# Mutating a helical minibinder against a SpoIIAA-like protein

A phenylalanine projected from a helix of the target, a SpoIIAA-like protein from Cytophagales, and met both helices of a 74-residue minibinder. Nearby loops supplied another phenylalanine and several charged side chains.

Target sequence: MADVTVFKQPYCEIVERENGVLYAKWMGFLKPDEVRAGCAFMTDLIKEKSYKVHLSDHRDLKVLSKDVQDYLVLEWFPEVESIGMVKVAALVSPDVFAKATVEKVNNEAKVGFLSITTFGNEEDCLNWLLN

Starting binder sequence: SEEEAEELKRFFEDSMKEIMDIAKEVLEEIERRIKEGDRRDRRRLYRERRQLRKALEERIREFEEWYDEEMAKL

A model of the two together, with the target as the first chain:
């Protein structure tokens, strides 16, 4: 009935939302191994509980290295699509630089039916993910 | 350790290059819109360009400070 925090590290917090959304918040200057750890945990959870929609909160994210971008674009997004994910909402701060970084990754993702869309506030994310 | 320091240095250098590459791409698009776009947008676009430059400077400073702090921990 309530939200459940299932992964909590200085760089990433993952929450199973009561509304059925798999939520992740990313923070700081993310290293490749930190992104891989959080994403691998989510992949297992998606397989186990059949999550279809994901909210990726990037408002506190400071940098996304090329290695991390390549991992997401070439490996993680295709993988989660293959196990049933249909929508990913990326929540970004209004910072022009931060927004451009996230949009670059989303535009380069090599996915078929998985929809990846960027929003500036959580309400818009949830409206899109749940409707 | 020496391995940890080298890994952190590579992360910093790669990430700094990516920051600069993205900033260049965004700046070039803003400049294109100023030149080729609707004249009614020019004041807003000049403001966005200044804000981008300021945001970039702040991010670089913040990242350099973070890097120095992380290296000091090693």
């Amino acid at each position: 009935m309530a939200d459940v925090t299932v992964f909590k590290q200085p760089y990433c917090e993952i929450v199973e939302r009561e509304n059925g959304v798999l939520y992740a918040k990313w923070m700081g200057f993310l290293k490749p191994d930190e992104v891989r750890a959080g994403c691998a945990f989510m992949t297992d959870l998606i397989k186990e509980k059949s999550y279809k929609v994901h909210l990726s909160d990037h408002r506190d994210l400071k940098v996304l290295s090329k290695d991390v971008q390549d991992y997401l674009v070439l490996e993680w997004f295709p993988e989660v699509e293959s196990i049933g994910m249909v929508k990913v909402a990326a929540l970004v701060s209004p910072d022009v630089f931060a927004k451009a970084t996230v949009e670059k990754v989303n535009n380069e993702a090599k996915v078929g039916f998985l929809s990846i869309t960027t929003f500036g506030n959580e309400e818009d994310c949830l409206n899109w993910l749940l409707n | 350790s020496e391995e940890e320091a080298e890994e952190l240095k590579r992360f910093f250098e790669d990430s700094m290059k990516e920051i600069m590459d993205i900033a260049k791409e965004v700046l070039e698009e803003i400049e294109r819109r100023i030149k080729e776009g609707d004249r009614r947008d020019r004041r807003r676009l000049y403001r966005e360009r200044r804000q981008l430059r300021k945001a970039l400077e702040e991010r670089i400073r913040e990242f350099e400070e973070w890097y120095d702090e992380e290296m000091a921990k090693l």

Nothing was measured here: structures and outcomes alike were computed predictions.

That first ring was target Phe97, covered by binder Ile19 and Ile22 from helix 1 and Arg59 from helix 2. The other, target Phe29, lay against binder Phe63 and Trp66. Each trial mutated the running best binder and was compared with it.

## Trial 1: glutamine in place of Lys54

Glutamine in place of Lys54 was predicted to be neutral and was not kept. Neither side chain at this helix 2 position made steady contact with the target.

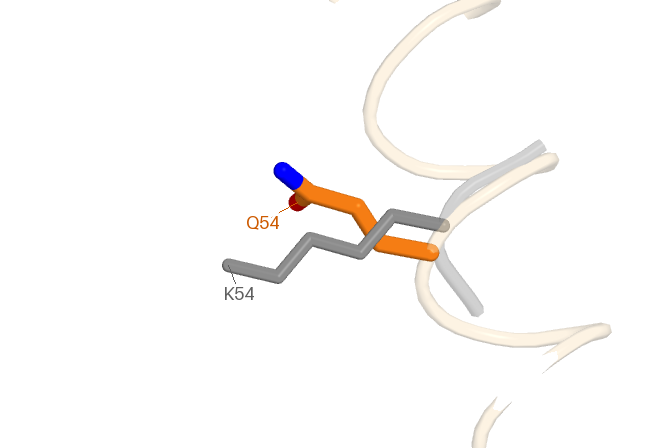
Glutamine (orange) in place of Lys54 (gray), with no target residue (blue in the close-ups) near enough to draw. Each close-up shows one of several predicted models, with close polar atoms joined by dashes; the text follows the consensus of the predictions, so the two can differ.

## Trial 2: lysine in place of Glu57, phenylalanine in place of Trp66

Lysine at 57 and phenylalanine at 66, both in helix 2, were together predicted to be beneficial and entered the running best. Position 57 stayed off the interface. The smaller ring at 66 kept target Phe29, though here it no longer touched Lys31. Binder Leu56 now reached target Phe97, and binder Arg59 reached Phe29. The helix may have settled more closely, but neither mutation could be credited alone.

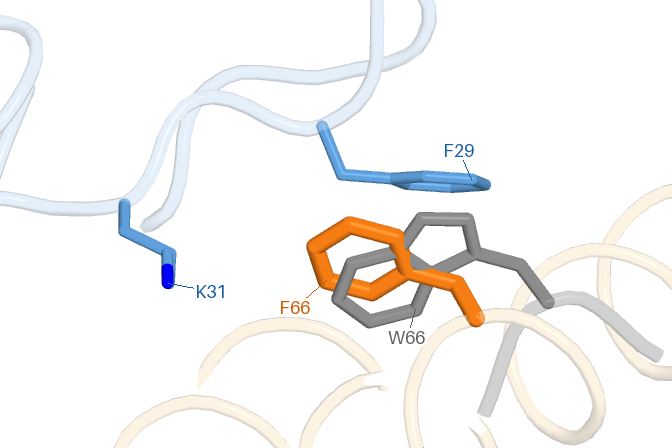
Phenylalanine in place of Trp66, beside target Phe29 and Lys31.

## Trial 3: isoleucine in place of Arg10, phenylalanine in place of Asp14

Isoleucine at 10 with phenylalanine at 14 was predicted to be strongly deleterious, and both helix 1 mutations were dropped. Position 10 had no steady partner either way. The ring at 14 rested on target Asp67, removing a close pairing of negative charges, but binder Phe11 lost target Ser65 and binder Ile22 lost target Ala100. Added bulk may have displaced the helix, although the mutations were not separated.

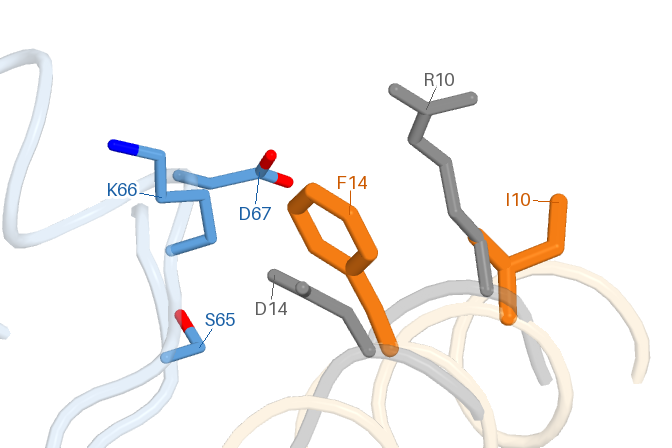
Phenylalanine in place of Asp14 and isoleucine in place of Arg10, with target Ser65, Lys66 and Asp67.

## Trial 4: leucine in place of Phe63

Leucine in place of Phe63 was predicted to be strongly beneficial and was carried forward. Both side chains reached from helix 2 to target Phe29, so the contacts did not explain the gain. A smaller aliphatic group may simply have fitted that ring better.

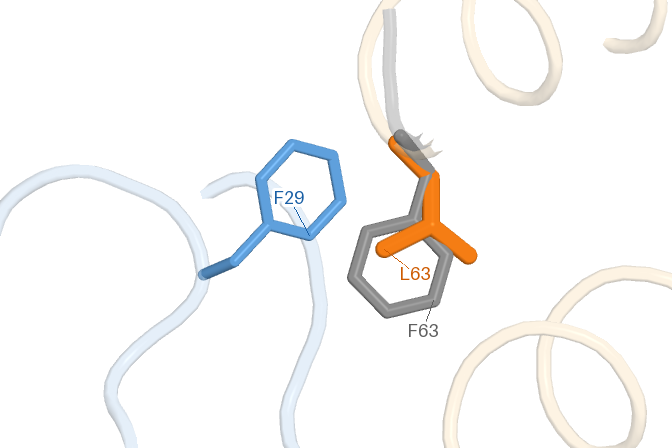
Leucine in place of Phe63, next to target Phe29.

## Trial 5: valine in place of Ile22

Valine in place of Ile22, predicted to be beneficial, joined the running best. This helix 1 position retained target Phe97 and Ala100 and added Val96. Removing one carbon perhaps let it approach the hydrophobic face of the target helix more closely.

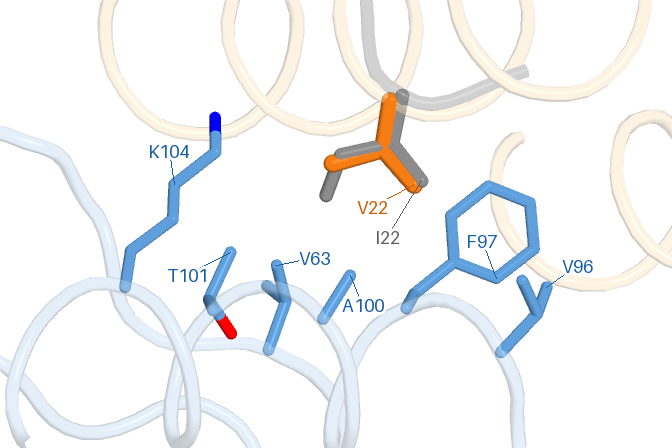
Valine in place of Ile22, near target Val96, Phe97 and Ala100.

## Trial 6: valine in place of Glu18

The prediction for valine in place of Glu18 was neutral, leaving the running best unchanged. From helix 1, glutamate had touched target Thr101, hydrogen-bonded to Gln69 and formed a salt bridge with Lys104. Valine lay against target Ser65 and Lys66 instead, which may have offset those losses.

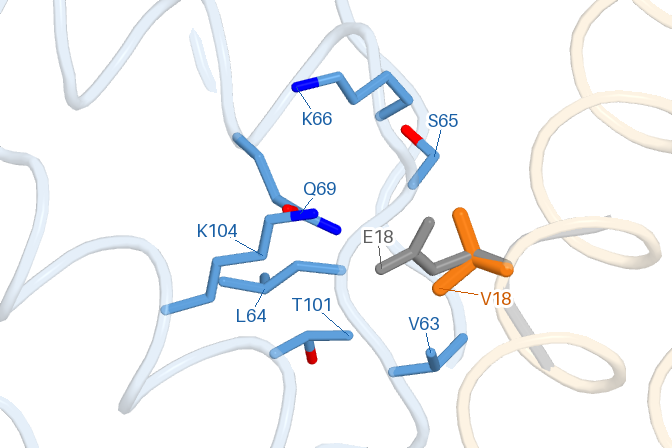
Valine in place of Glu18, among target Ser65, Lys66, Gln69 and Lys104.

## Trial 7: tryptophan in place of Ile19

Tryptophan in place of Ile19 was predicted to be strongly deleterious and was discarded. It kept target Val63 and Phe97 and added Phe29. Further along helix 1, however, Phe11 lost target Pro32 and Ser65, and Asp14 also lost Ser65. The indole was probably too large for this central position.

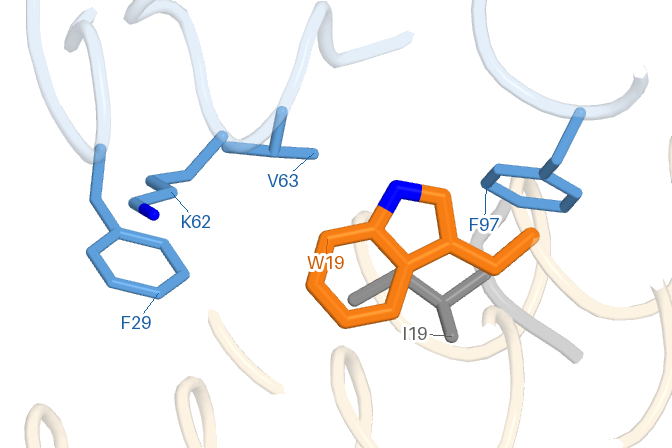
Tryptophan in place of Ile19, with target Phe29, Val63 and Phe97.

## Trial 8: tyrosine in place of Leu56

Predicted to be neutral, tyrosine in place of Leu56 was not adopted. Either residue met target Phe97 from helix 2, and an aromatic ring apparently offered no advantage.

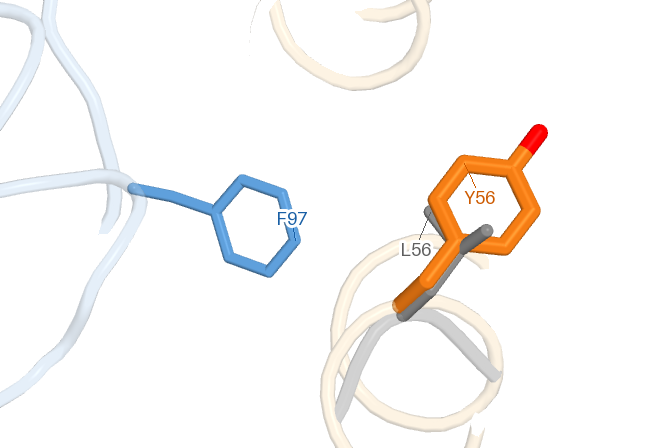
Tyrosine in place of Leu56, beside target Phe97.

## Trial 9: leucine in place of Glu18

Leucine in place of Glu18 was predicted to be deleterious, so glutamate stayed. Leucine touched target Ser65 and gave up the same polar bonds as valine. Unlike valine, it also cost binder Asp14 its packing on target Ser65 and Lys66 and a hydrogen bond to the Lys66 backbone. That disturbance might explain the difference.

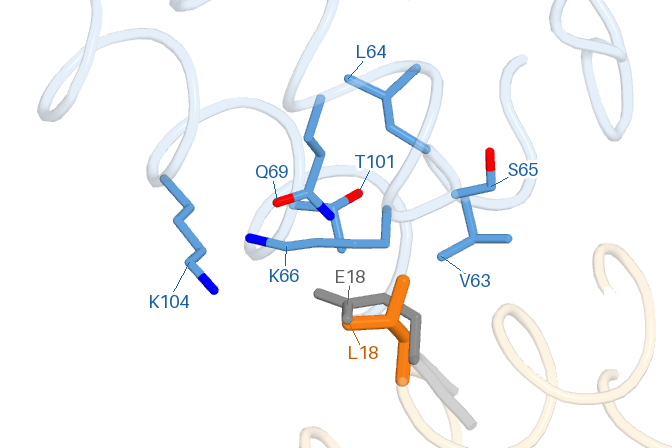
Leucine in place of Glu18, near target Ser65, Lys66, Gln69 and Lys104.

## Trial 10: arginine in place of Glu25

Arginine in place of Glu25 was predicted to be neutral and was left out. The helix 1 glutamate had only grazed target Lys104, and arginine found no lasting partner, suggesting that charge mattered little at this edge.

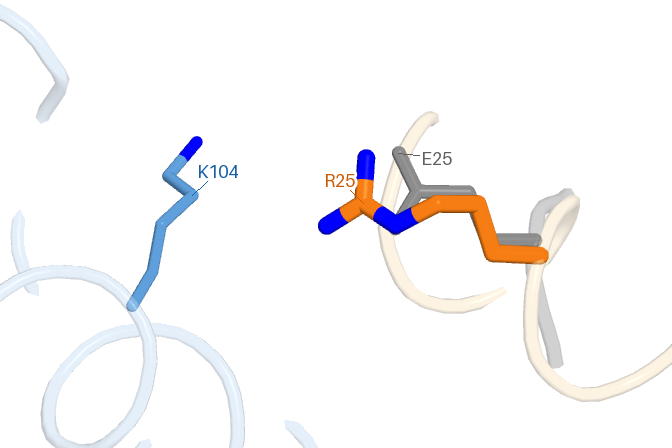
Arginine in place of Glu25, with target Lys104.

## Trial 11: aspartate in place of Glu29, asparagine in place of Phe66

Combining aspartate at 29 with asparagine at 66 was predicted to be strongly deleterious, and neither was retained. Binder position 29, in helix 1, remained outside the interface. Asn66 still touched target Phe29 but lost Lys31, which Phe66 reached in the running best. A small polar group probably covered this patch poorly, though it was never tested alone.

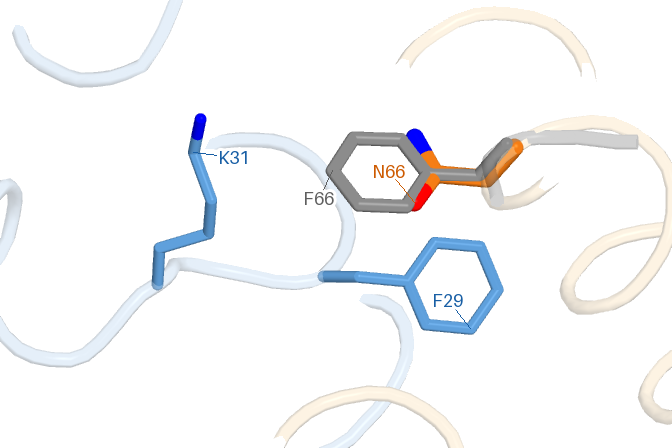
Asparagine in place of Phe66, beside target Phe29 and Lys31.

## Trial 12: tryptophan in place of Arg59

For tryptophan in place of Arg59, the predicted effect was strongly deleterious, and arginine remained. The indole packed from helix 2 against target Lys62, Val63, Phe97 and Ala98. Gone were arginine's salt bridge to target Asp95, hydrogen bond to the Lys62 backbone and contact with Phe29. Binder Asp14 also lost target Ser65 and Lys66. New hydrophobic packing seemingly could not repay these losses.

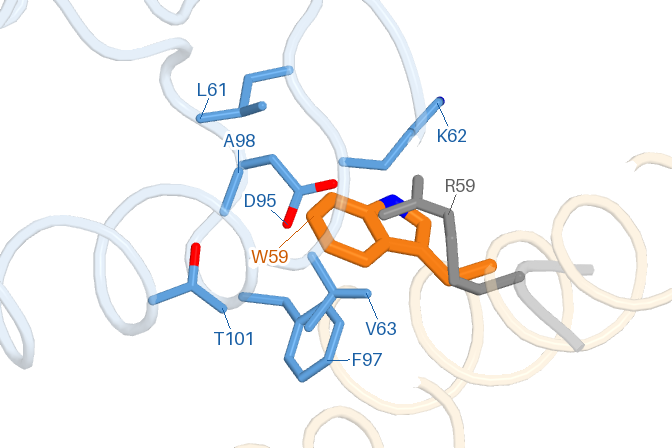
Tryptophan in place of Arg59, among target Lys62, Val63, Asp95 and Phe97.

## Trial 13: phenylalanine in place of Ala55

Phenylalanine in place of Ala55 was predicted to be strongly deleterious and was set aside. The helix 2 alanine had just brushed target Phe97, whereas the ring packed against it, and binder Glu18 lost target Thr101. These modest changes did not explain so large a penalty, though crowding was possible.

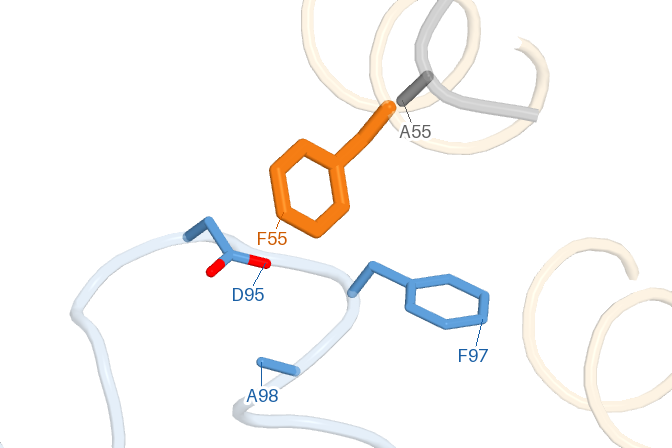
Phenylalanine in place of Ala55, near target Asp95, Phe97 and Ala98.

## Trial 14: asparagine in place of Asp14, leucine in place of Glu18

Asparagine at 14 and leucine at 18 were jointly predicted to be strongly deleterious, and the running best stood. Asp14 had hydrogen-bonded to the backbone of target Lys66 and Asp67, but asparagine held no steady contact. Leu18 lay against target Val63, Ser65 and Thr101. Since leucine alone had cost less, losing the aspartate probably added to the damage.

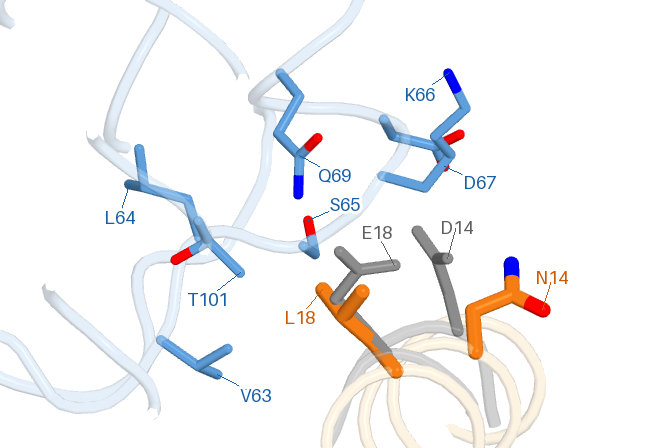
Asparagine in place of Asp14 and leucine in place of Glu18, with target Ser65, Lys66, Asp67 and Thr101.

## Trial 15: arginine in place of Phe11, glutamine in place of Leu63

Arginine at 11 with glutamine at 63 was predicted to be strongly deleterious and went no further. Binder Phe11 had covered target Phe29 through Pro32 and Ser65, while binder Leu63 met Phe29. The mutant could not be placed reliably, so its contacts were unknown. Making this hydrophobic patch polar was a likely cause, with each mutation's share unresolved.

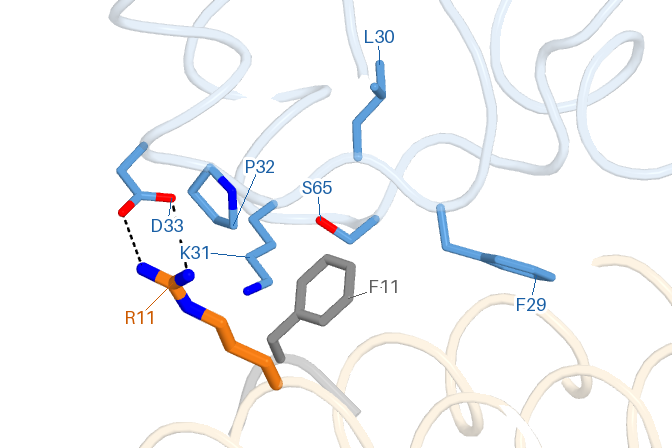
Arginine in place of Phe11, with target Phe29, Leu30, Lys31 and Pro32.

## Trial 16: tryptophan in place of Asp14

Tryptophan in place of Asp14, predicted to be strongly deleterious, was rejected. It rested on target Lys66 and Asp67 without the backbone hydrogen bonds, and binder Phe11 lost target Ser65. A short carboxylate suits the free amide groups at the start of a helix, which could explain why every variant lacking Asp14 fared poorly.

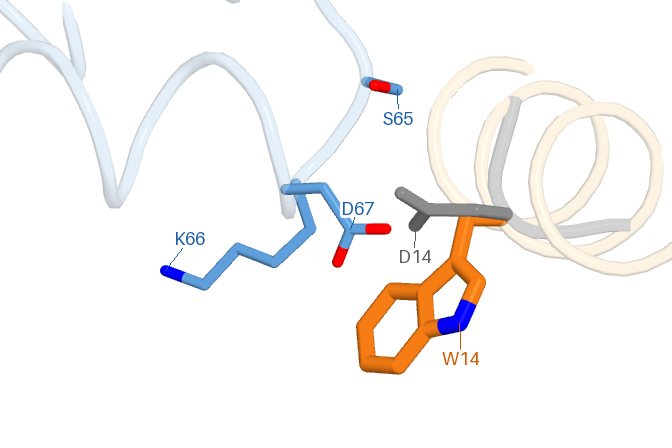
Tryptophan in place of Asp14, beside target Ser65, Lys66 and Asp67.

## Trial 17: asparagine in place of Ser15, phenylalanine in place of Ala23

Asparagine at 15 and phenylalanine at 23, both in helix 1, were predicted to be neutral together and were not kept. Position 15 went from skimming target Ser65 to packing on Val63, while position 23 still hardly reached target Phe97. Binder Phe11 and Asp14 both lost Ser65, so gains and losses may have cancelled.

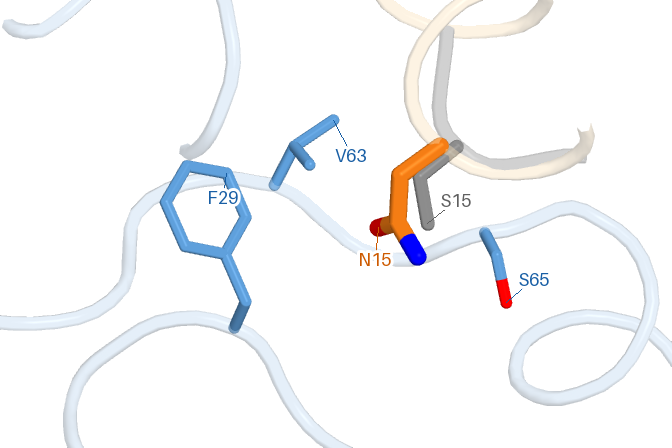
Asparagine in place of Ser15, near target Phe29, Val63 and Ser65.

## The final design and what the target favored

The overall best emerged from trial 5, carrying Val22, Lys57, Leu63 and Phe66. Together these mutations were predicted to be strongly beneficial relative to the start, and the interface was modelled with confidence.

Final binder sequence: SEEEAEELKRFFEDSMKEIMDVAKEVLEEIERRIKEGDRRDRRRLYRERRQLRKALKERIRELEEFYDEEMAKL

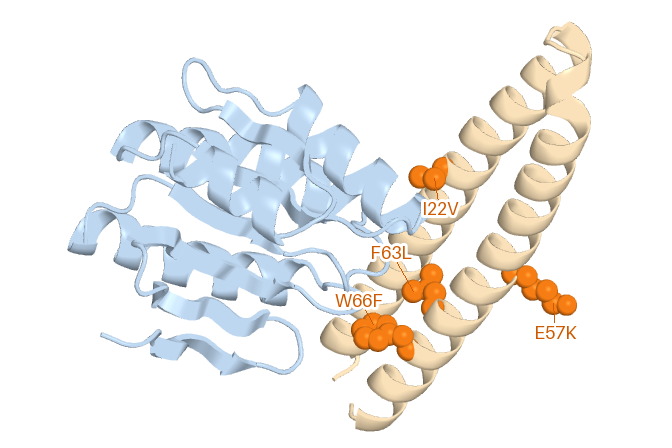
The final complex, with the target pale blue, the binder pale orange and side chains differing from the start as orange spheres.

The predictions favored closely fitted hydrophobic side chains around the target's two phenylalanines. Target Phe29 and its loop took aromatic rings at binder positions 11 and 66 and leucine at 63. Target Phe97 took isoleucine at 19, valine at 22 and either leucine or tyrosine at 56.

Among polar residues, they favored binder Asp14 against the target backbone at Lys66 and Asp67, and binder Arg59 between target Asp95 and the Lys62 backbone. Binder Glu18, Glu62 and Glu70 paired with target Lys104, Lys62 and Lys31 respectively, although valine served about as well at 18 and the other two were never varied.

The predictions argued against bulky aromatics at 14, 19, 55 and 59, against leucine at 18 and, from paired mutations only, against polar residues at 11, 63 and 66.